Researcher: A tryptophan on a loop stands out at this site, beside strands bearing aromatic and acidic side chains. The target is a DUF6265 domain-containing protein from Flavobacteriaceae, possibly just one domain: MIPVIVCIFFGTTIKAQKTKQLGEGDAPAPALLSEITWLEGHWRGEAFGGIAEEIWSPPLGDSMFFSFRLIDDEGVQFYELGHIIQQENSLLLQLKHFSKDLKGWETKDETVDFKLVDKDENAFYFEGFTIERIDKNHINMYVLIDEGDLREETVFSYKKYRP

The starting design is an 87-residue helical minibinder: SDDDFEELLEEIEDMLEEMEEALEDEDVSEEEKEVLREYIPELKKILRALNHSKSSPQAYILYFKAKFAFRQMKREVEELREEEEEQ

A model of the two together, with the target as the first chain:
């Protein structure tokens, strides 16, 4: 009797890398803010056993403004405020972090900045941070974690929220 | 600020201390200890990464990954305890 061979794929899901980095000396990729207006809306997804929420404004003044919050069973854990702006012929994503009491982490003159590395039909690749349109009601945001000997990508899977 | 980042580190260190103390607790079953042993390496890996970093968006993500892993571990242990109490 021939034994049944059970093929067990040990735990390595090799996912295609979704994030990119800007090469040393490379200029940010050209793009117009009008190309990412599909990001406008109210978005929610599950993250870390809680709810992640992002709200993006329509474009105004060469800017799309956003807020983010992470909520769990203890309430709001933190906020982000930021924007994508037109900077010359490219886009720049900038944000700041705030504790639940609205005290900021970055100093007055400090921001967390992400230059645009690349784009394609459905995705904008900022430095270590990719925004991908899946369809009109679904976007993914991919964040590269590269700390010490740890290198992995985390995904925030957002659905359009209609309050 | 560096103070907020230090608080994140302290929370993860406290989670690990709690888990390691439970491994030595006579009132914790061997099945429960096996759950602890599955989660401890992940939190240690995250803590090591955070100790080599500064405040950043990546640090927030790592902190929440650790917090979520700890909650999952606690849920699995509680489920085992409920099964043990029903016997």
């Amino acid at each position: 009797m021939i034994p049944v061979i059970v093929c067990i794929f040990f735990g390595t899901t090799i996912k295609a890398q979704k994030t990119k980095q800007l090469g040393e000396g490379d200029a940010p990729a050209p793009a117009l803010l009008s190309e990412i207006t599909w990001l406008e809306g109210h978005w929610r997804g599950e993250a870390f056993g809680g709810i992640a929420e992002e709200i993006w404004s329509p474009p105004l003044g060469d800017s799309m403004f956003f807020s983010f919050r992470l909520i769990d069973d203890e309430g709001v854990q933190f906020y982000e405020l930021g924007h994508i702006i037109q900077q010359e012929n490219s886009l720049l994503l900038q944000l700041k972090h705030f504790s639940k009491d609205l005290k900021g982490w970055e100093t007055k003159d400090e921001t967390v900045d992400f230059k645009l590395v690349d784009k394609d039909e459905n995705a904008f690749y900022f430095e270590g941070f990719t925004i991908e349109r899946i369809d009109k009601n679904h976007i993914n945001m991919y964040v590269l974690i590269d700390e010490g000997d740890l290198r992995e990508e985390t995904v925030f899977s957002y659905k359009k929220y209609r309050p | 600020s560096d103070d907020d980042f230090e608080e994140l580190l302290e929370e993860i260190e406290d989670m690990l201390e709690e888990m390691e103390e439970a491994l030595e607790d006579e009132d914790v079953s061997e099945e429960e200890k096996e759950v602890l042993r599955e989660y401890i390496p992940e939190l240690k890996k995250i803590l090591r990464a955070l100790n080599h970093s500064k405040s950043s968006p990546q640090a927030y993500i790592l902190y929440f990954k650790a917090k979520f892993a700890f909650r999952q571990m606690k849920r699995e242990v509680e489920e085992l305890r409920e099964e043990e109490e029903e016997q």

Modeller: All the structures and binding effects here are predictions, with no laboratory measurement behind them. Each design is compared with the reference, the best so far, and changes always refer to the binder.

Researcher: In helix 3, Tyr60 rests against target His97 and Trp105, and Leu62 against target Ile145, Glu147 and Leu150. Is Y60W/L62N bad news for binding?

Modeller: No, the predicted news is neutral, so the reference stays. Trp60 reaches further among the target's aromatics and hydrogen-bonds to its His97, while Asn62 only grazes the surface. A gain may offset a loss.

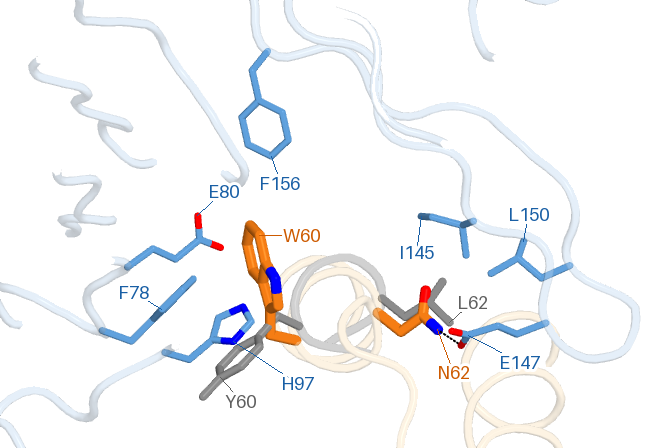
Y60W/L62N near target Phe78, His97 and Ile145, with old side chains gray, new ones orange and target residues blue. Throughout, dashed lines are the polar contacts of just the one model drawn; the text counts only contacts that most of the models share.

Researcher: Leu8 in helix 1 leans on target Trp105, and Leu62 on the target's Ile145 patch. Your call on L8S/L62H: keep, cut or indifferent?

Modeller: Cut; predicted binding is far worse. No reliable bound arrangement emerges. Making both hydrophobic contacts polar may be too costly.

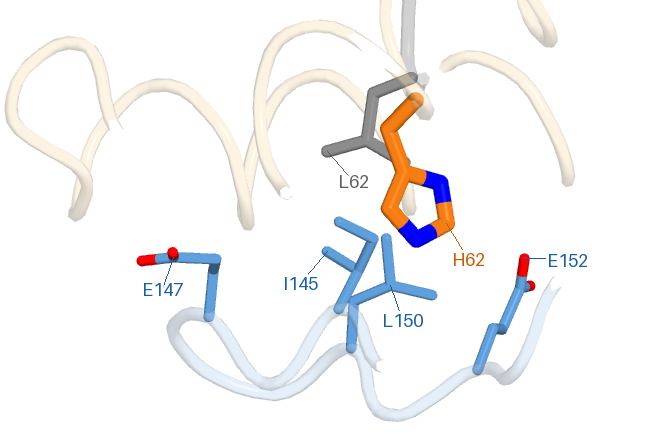
L62H beside target Ile145, Glu147 and Leu150.

Researcher: Asp4 and Tyr60 both touch target Trp105, and Tyr60 also meets its His97. Does D4E/Y60P improve on the reference?

Modeller: Yes, predicted binding improves, making this the reference. Glu4 and Pro60 keep the Trp105 contact, binder Phe5 joins them, and Pro60 reaches target Phe78. Proline often suits a helix's first turn and may help here, though neither change is isolated.

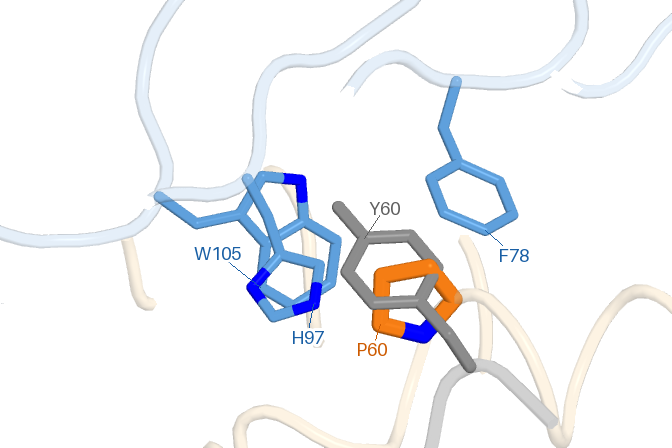
Y60P among target Phe78, His97 and Trp105.

Researcher: Ala59 touches target Trp105, and binder Phe68 covers target Phe48 and Gly49. Does A59F/F68L reduce affinity?

Modeller: Yes, it lowers predicted affinity. Phe59 finds no lasting contact and Leu68 loses Gly49. Perhaps a ring is too bulky at 59, or leucine covers the target's loop less well.

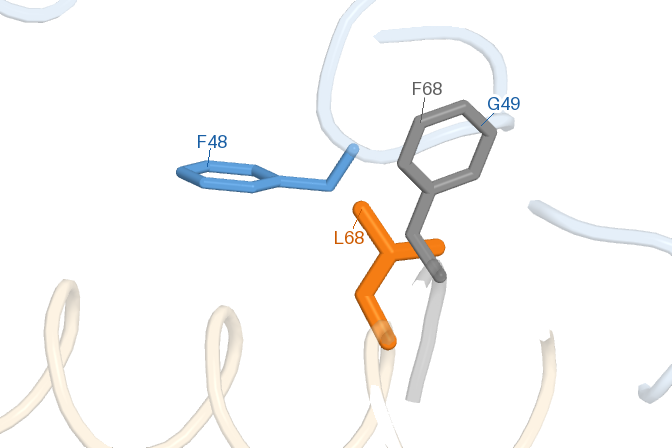
F68L beside target Phe48 and Gly49.

Researcher: In the binder's loop, Ser53 hydrogen-bonds to target Glu147, and Pro57 meets target His97 and Val112. Phe64 in helix 3 touches target Phe48, Leu70, Asp72 and Gln77. What happens with S53A/P57S/F64A?

Modeller: Binding likely goes up, and this becomes the reference. Ala53 still touches Glu147, Ser57 retains the backbone hydrogen bond to His97, and Ala64 meets only Phe48. Less bulk might let the helix settle better, but the three changes share the credit.

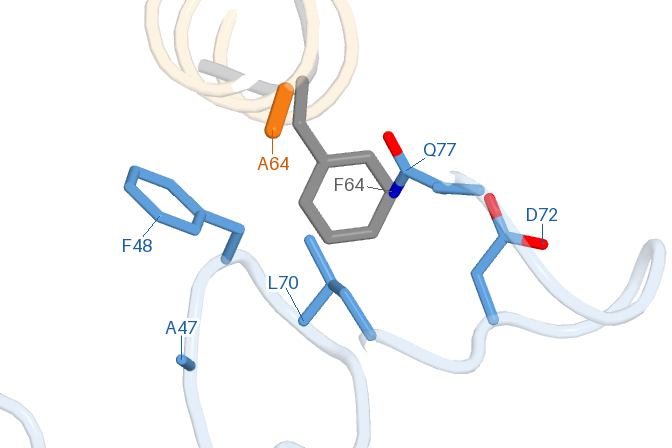
F64A near target Phe48, Leu70, Asp72 and Gln77.

Researcher: His52 in helix 2 hydrogen-bonds to the backbone of target Gly148, and Ala64 touches target Phe48. Is H52T/A64Y bad news?

Modeller: Yes, predicted binding suffers badly. Thr52 keeps the hydrogen bond with less packing, while Tyr64 extends to target Leu70 and Gln77. A ring there may crowd the interface.

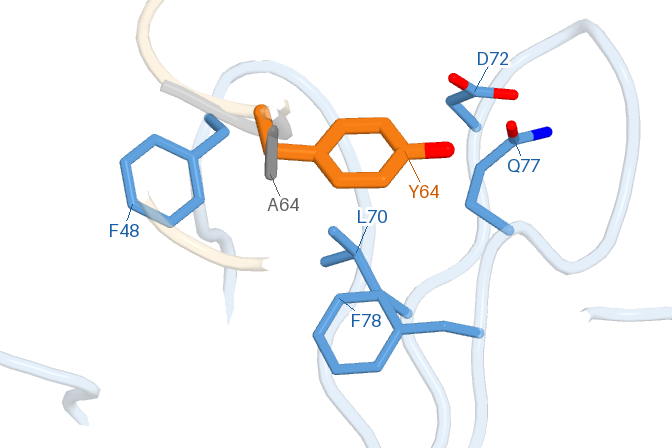
A64Y near target Phe48, Leu70 and Gln77.

Researcher: Gln58 hydrogen-bonds to the target backbone at Leu144 and Asp146, and binder Phe68 covers target Phe48 and Gly49. Keep, cut or indifferent on Q58H/F68Y?

Modeller: Cut; modelled binding worsens. Tyr68 keeps the same partners, but His58 trades the Asp146 bond for one to target Glu147. The binder shifts and its Glu4 and Phe5 leave target Trp105, which may explain the decline.

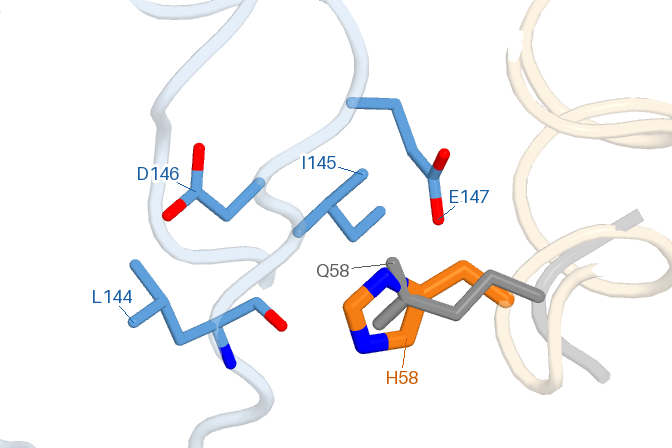
Q58H beside target Leu144, Asp146 and Glu147.

Researcher: Lys45 touches target Leu150, Pro60 meets target Phe78, His97 and Trp105, and Glu83 has no regular partner. Does K45Q/P60T/E83D bind better than the reference?

Modeller: No, it is predicted to be on a par, so the reference stands. Thr60 keeps proline's partners, suggesting another compact residue can serve. Gln45 gains a hydrogen bond to the backbone of target Asp149, while others are lost elsewhere.

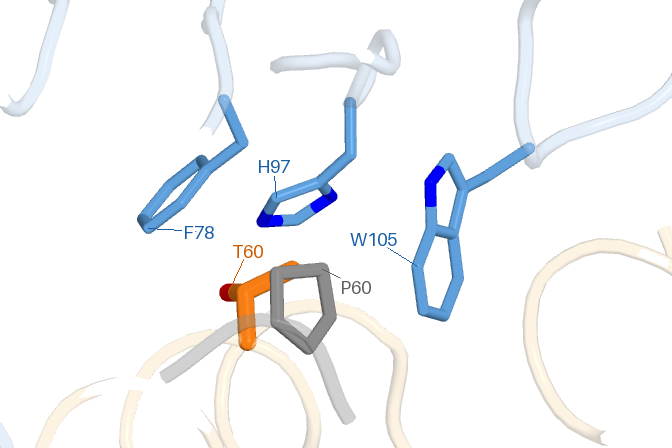
P60T among target Phe78, His97 and Trp105.

Researcher: Ser57 meets target His97 and Val112, Ala59 touches target Trp105, and Ile61 sits against target Phe48, Ile145 and Phe156. Does S57A/A59G/I61A reduce affinity?

Modeller: Yes, sharply, in the prediction. Ala57 loses the His97 bond, Gly59 and Ala61 only skim the target, and the binder shifts. Alanine probably underfills the hydrophobic pocket, and glycine may loosen the helix.

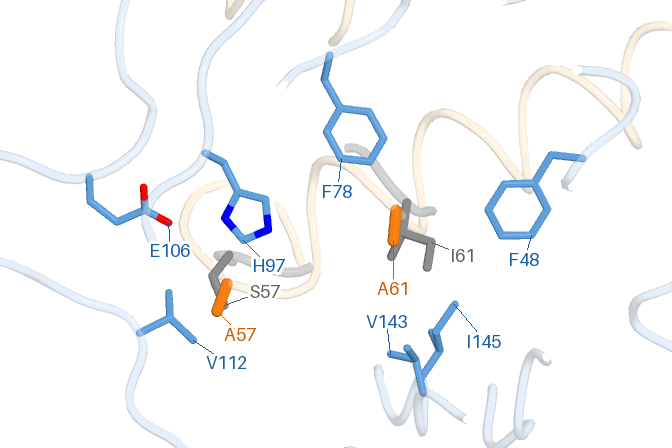
I61A and S57A near target Phe48, His97, Val112 and Ile145.

Researcher: Phe5 leans on target Trp105, while Glu83 has no regular partner. What happens with F5I/E83D?

Modeller: Binding likely stays put, as does the reference. Ile5 still touches Trp105, but the binder moves, taking its Glu4 and Leu8 off that ring. New helix 2 contacts with target Phe10 may compensate.

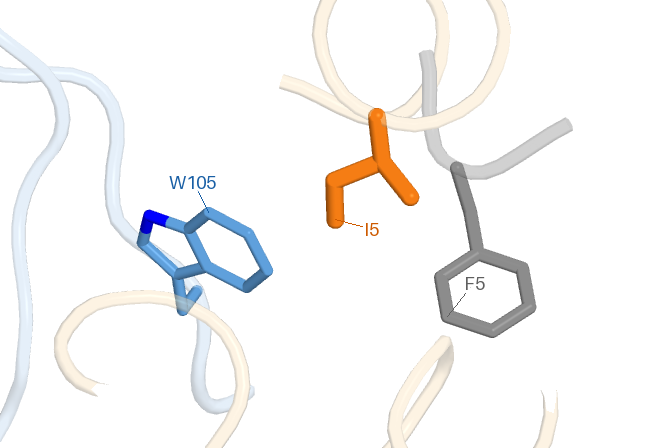
F5I beside target Trp105, with the old binder overlaid on the new pose.

Researcher: Ala64 touches target Phe48, and the terminal Gln87 makes no lasting contact. Is A64E/Q87W bad news?

Modeller: Yes, predicted binding suffers. Trp87 finds no partner either, so suspicion falls on Glu64. It brings bulk among target Phe48, Leu70 and Phe78, and a negative charge close to target Asp72.

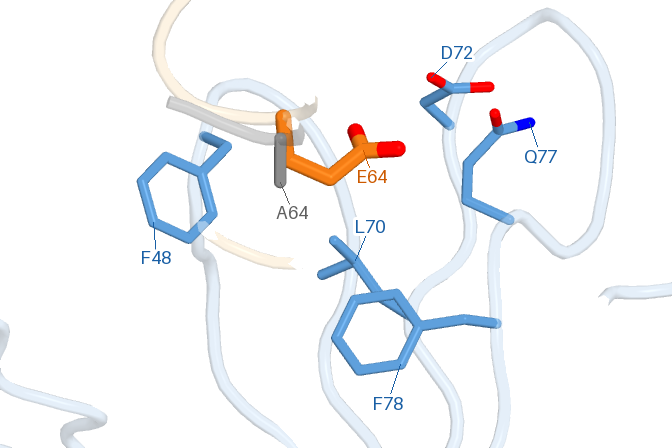
A64E near target Phe48, Leu70, Asp72 and Phe78.

Researcher: Glu31 has no settled target contact, and Ile61 meets target Phe48, Ile145 and Phe156. Your call on E31K/I61V?

Modeller: Indifferent; computed binding is flat, and neither is kept. Lys31 stays uninvolved, while Val61 trades Phe156 for target Phe78. Valine apparently still fills enough of the pocket.

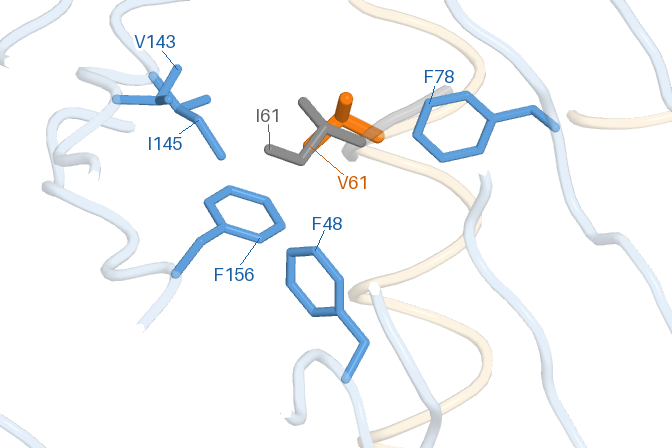
I61V among target Phe48, Phe78, Ile145 and Phe156.

Researcher: Glu4 touches target Trp105, and binder Phe68 covers target Phe48 and Gly49. Does E4D/F68Y improve on the reference?

Modeller: No, predicted binding is on a par, so neither carries forward. Both retain their partners, and Asp4 adds a hydrogen bond to target Ser99. This hints that Y60P drove the earlier gain with D4E, and that Q58H caused the earlier loss with F68Y.

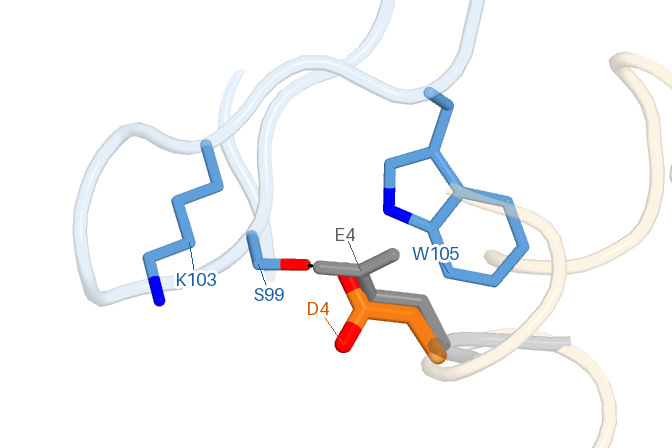
E4D beside target Ser99 and Trp105.

Researcher: Ser56 in the loop hydrogen-bonds to target Glu147, and Ile61 meets target Phe48, Ile145 and Phe156. Does S56T/I61M reduce affinity?

Modeller: No, predicted affinity rises, and this is the new reference. Thr56 now touches target Trp105, and binder Ser57 hydrogen-bonds to target Glu106. Met61 keeps isoleucine's partners, and its flexible chain may fit them better. Either change could be responsible.

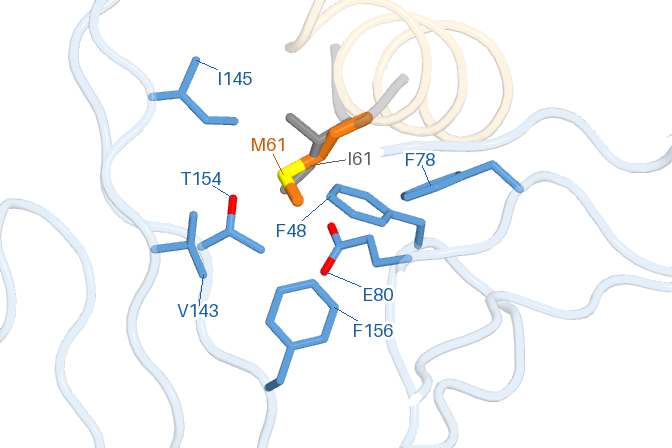
I61M among target Phe48, Ile145 and Phe156.

Researcher: Leu8 touches target Trp105, Ala53 grazes target Glu147, and Ala64 meets target Phe48. What happens with L8I/A53F/A64L?

Modeller: Binding likely goes down a long way. Ile8 keeps Trp105, Phe53 lies against Glu147, and Leu64 adds target Leu70, Gln77 and Phe78. Yet the binder's loop loses its Thr56 contact with Trp105 and its Ser57 bond to target His97. Extra bulk may disturb the fit.

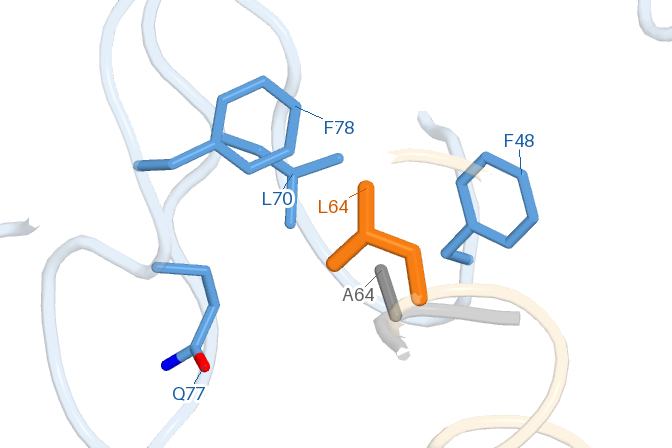
A64L among target Phe48, Leu70, Gln77 and Phe78.

Researcher: Leu8 touches target Trp105, Leu62 touches target Ile145, and Lys67 forms salt bridges with target Asp72 and Glu74. Is L8V/L62T/K67E bad news?

Modeller: Yes, predicted binding suffers greatly. The binder shifts, Val8 loses its contact, and Thr62 moves to target Glu147. Glu67 hydrogen-bonds to target Gln77 but forfeits the salt bridges. Reversing the charge beside an acidic loop probably adds to the hydrophobic losses.

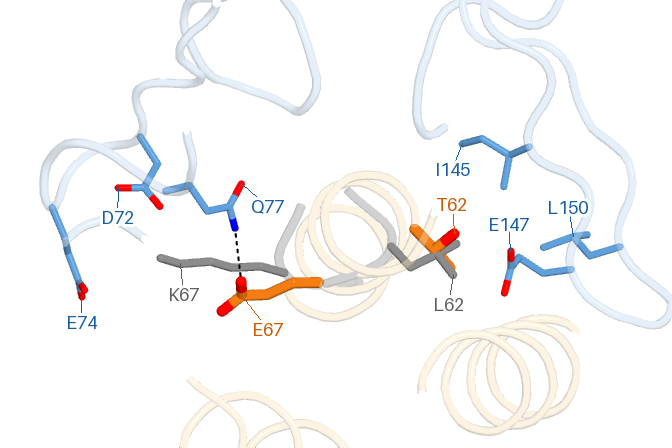
L62T and K67E near target Asp72, Glu74, Ile145 and Glu147.

Researcher: Thr56 touches target Trp105, and Met61 meets target Phe48, Ile145 and Phe156. Keep, cut or indifferent on T56V/M61W?

Modeller: Cut; predicted binding worsens. Val56 keeps Trp105. Trp61 reaches the target's own Phe68 and Phe78 and hydrogen-bonds to its Glu80, but leaves Ile145. The ring may be oversized, although losing the hydroxyl at 56 could also matter.

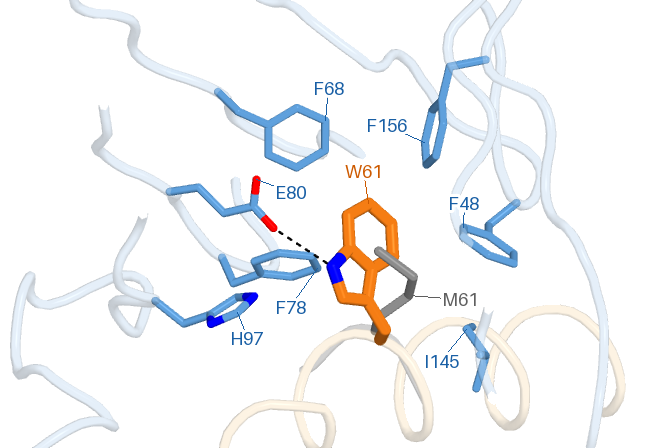
M61W among target Phe48, Phe78, Glu80 and Phe156.

Researcher: Which design comes out best overall?

Modeller: The one carrying D4E/S53A/S56T/P57S/Y60P/I61M/F64A, with a confidently modelled interface and far better predicted binding than the start: SDDEFEELLEEIEDMLEEMEEALEDEDVSEEEKEVLREYIPELKKILRALNHAKSTSQAPMLYAKAKFAFRQMKREVEELREEEEEQ

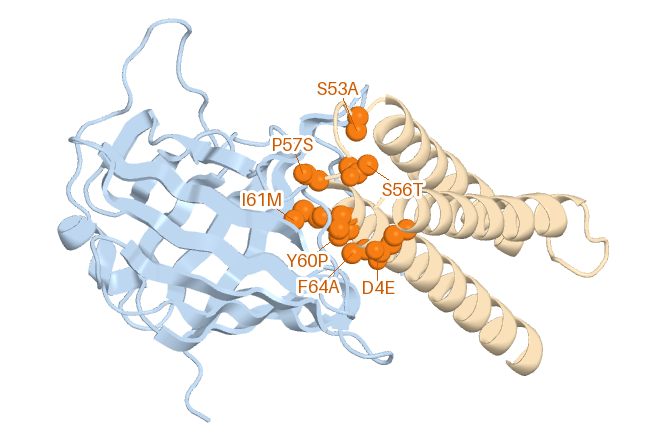
The final complex, with the target pale blue, the binder pale orange and side chains that differ from the start as orange spheres.

Researcher: What does this target want from a binder?

Modeller: The predictions favor surrounding target Trp105 with binder Phe5, Leu8, Thr56, Ala59 and a compact residue at 60, such as proline. Along helix 3, they favor a medium-sized hydrophobic residue at 61, methionine in the best design, for the target's Phe48, Ile145 and Phe156 pocket. They also favor alanine at 64 and an aromatic ring at 68, both against target Phe48.

At the edges, the best design pairs its Lys67 and Arg71 with the target's acidic Asp72 to Glu74 loop, its Lys65 with target Glu152, and its Arg48 with target Asp149.

Designs with bulk or negative charge at 64, alanine or tryptophan at 61, an acid at 67 or a replacement for Leu8 all fare worse in the predictions. Those changes always come with others, so treat them as cautions rather than separately established effects.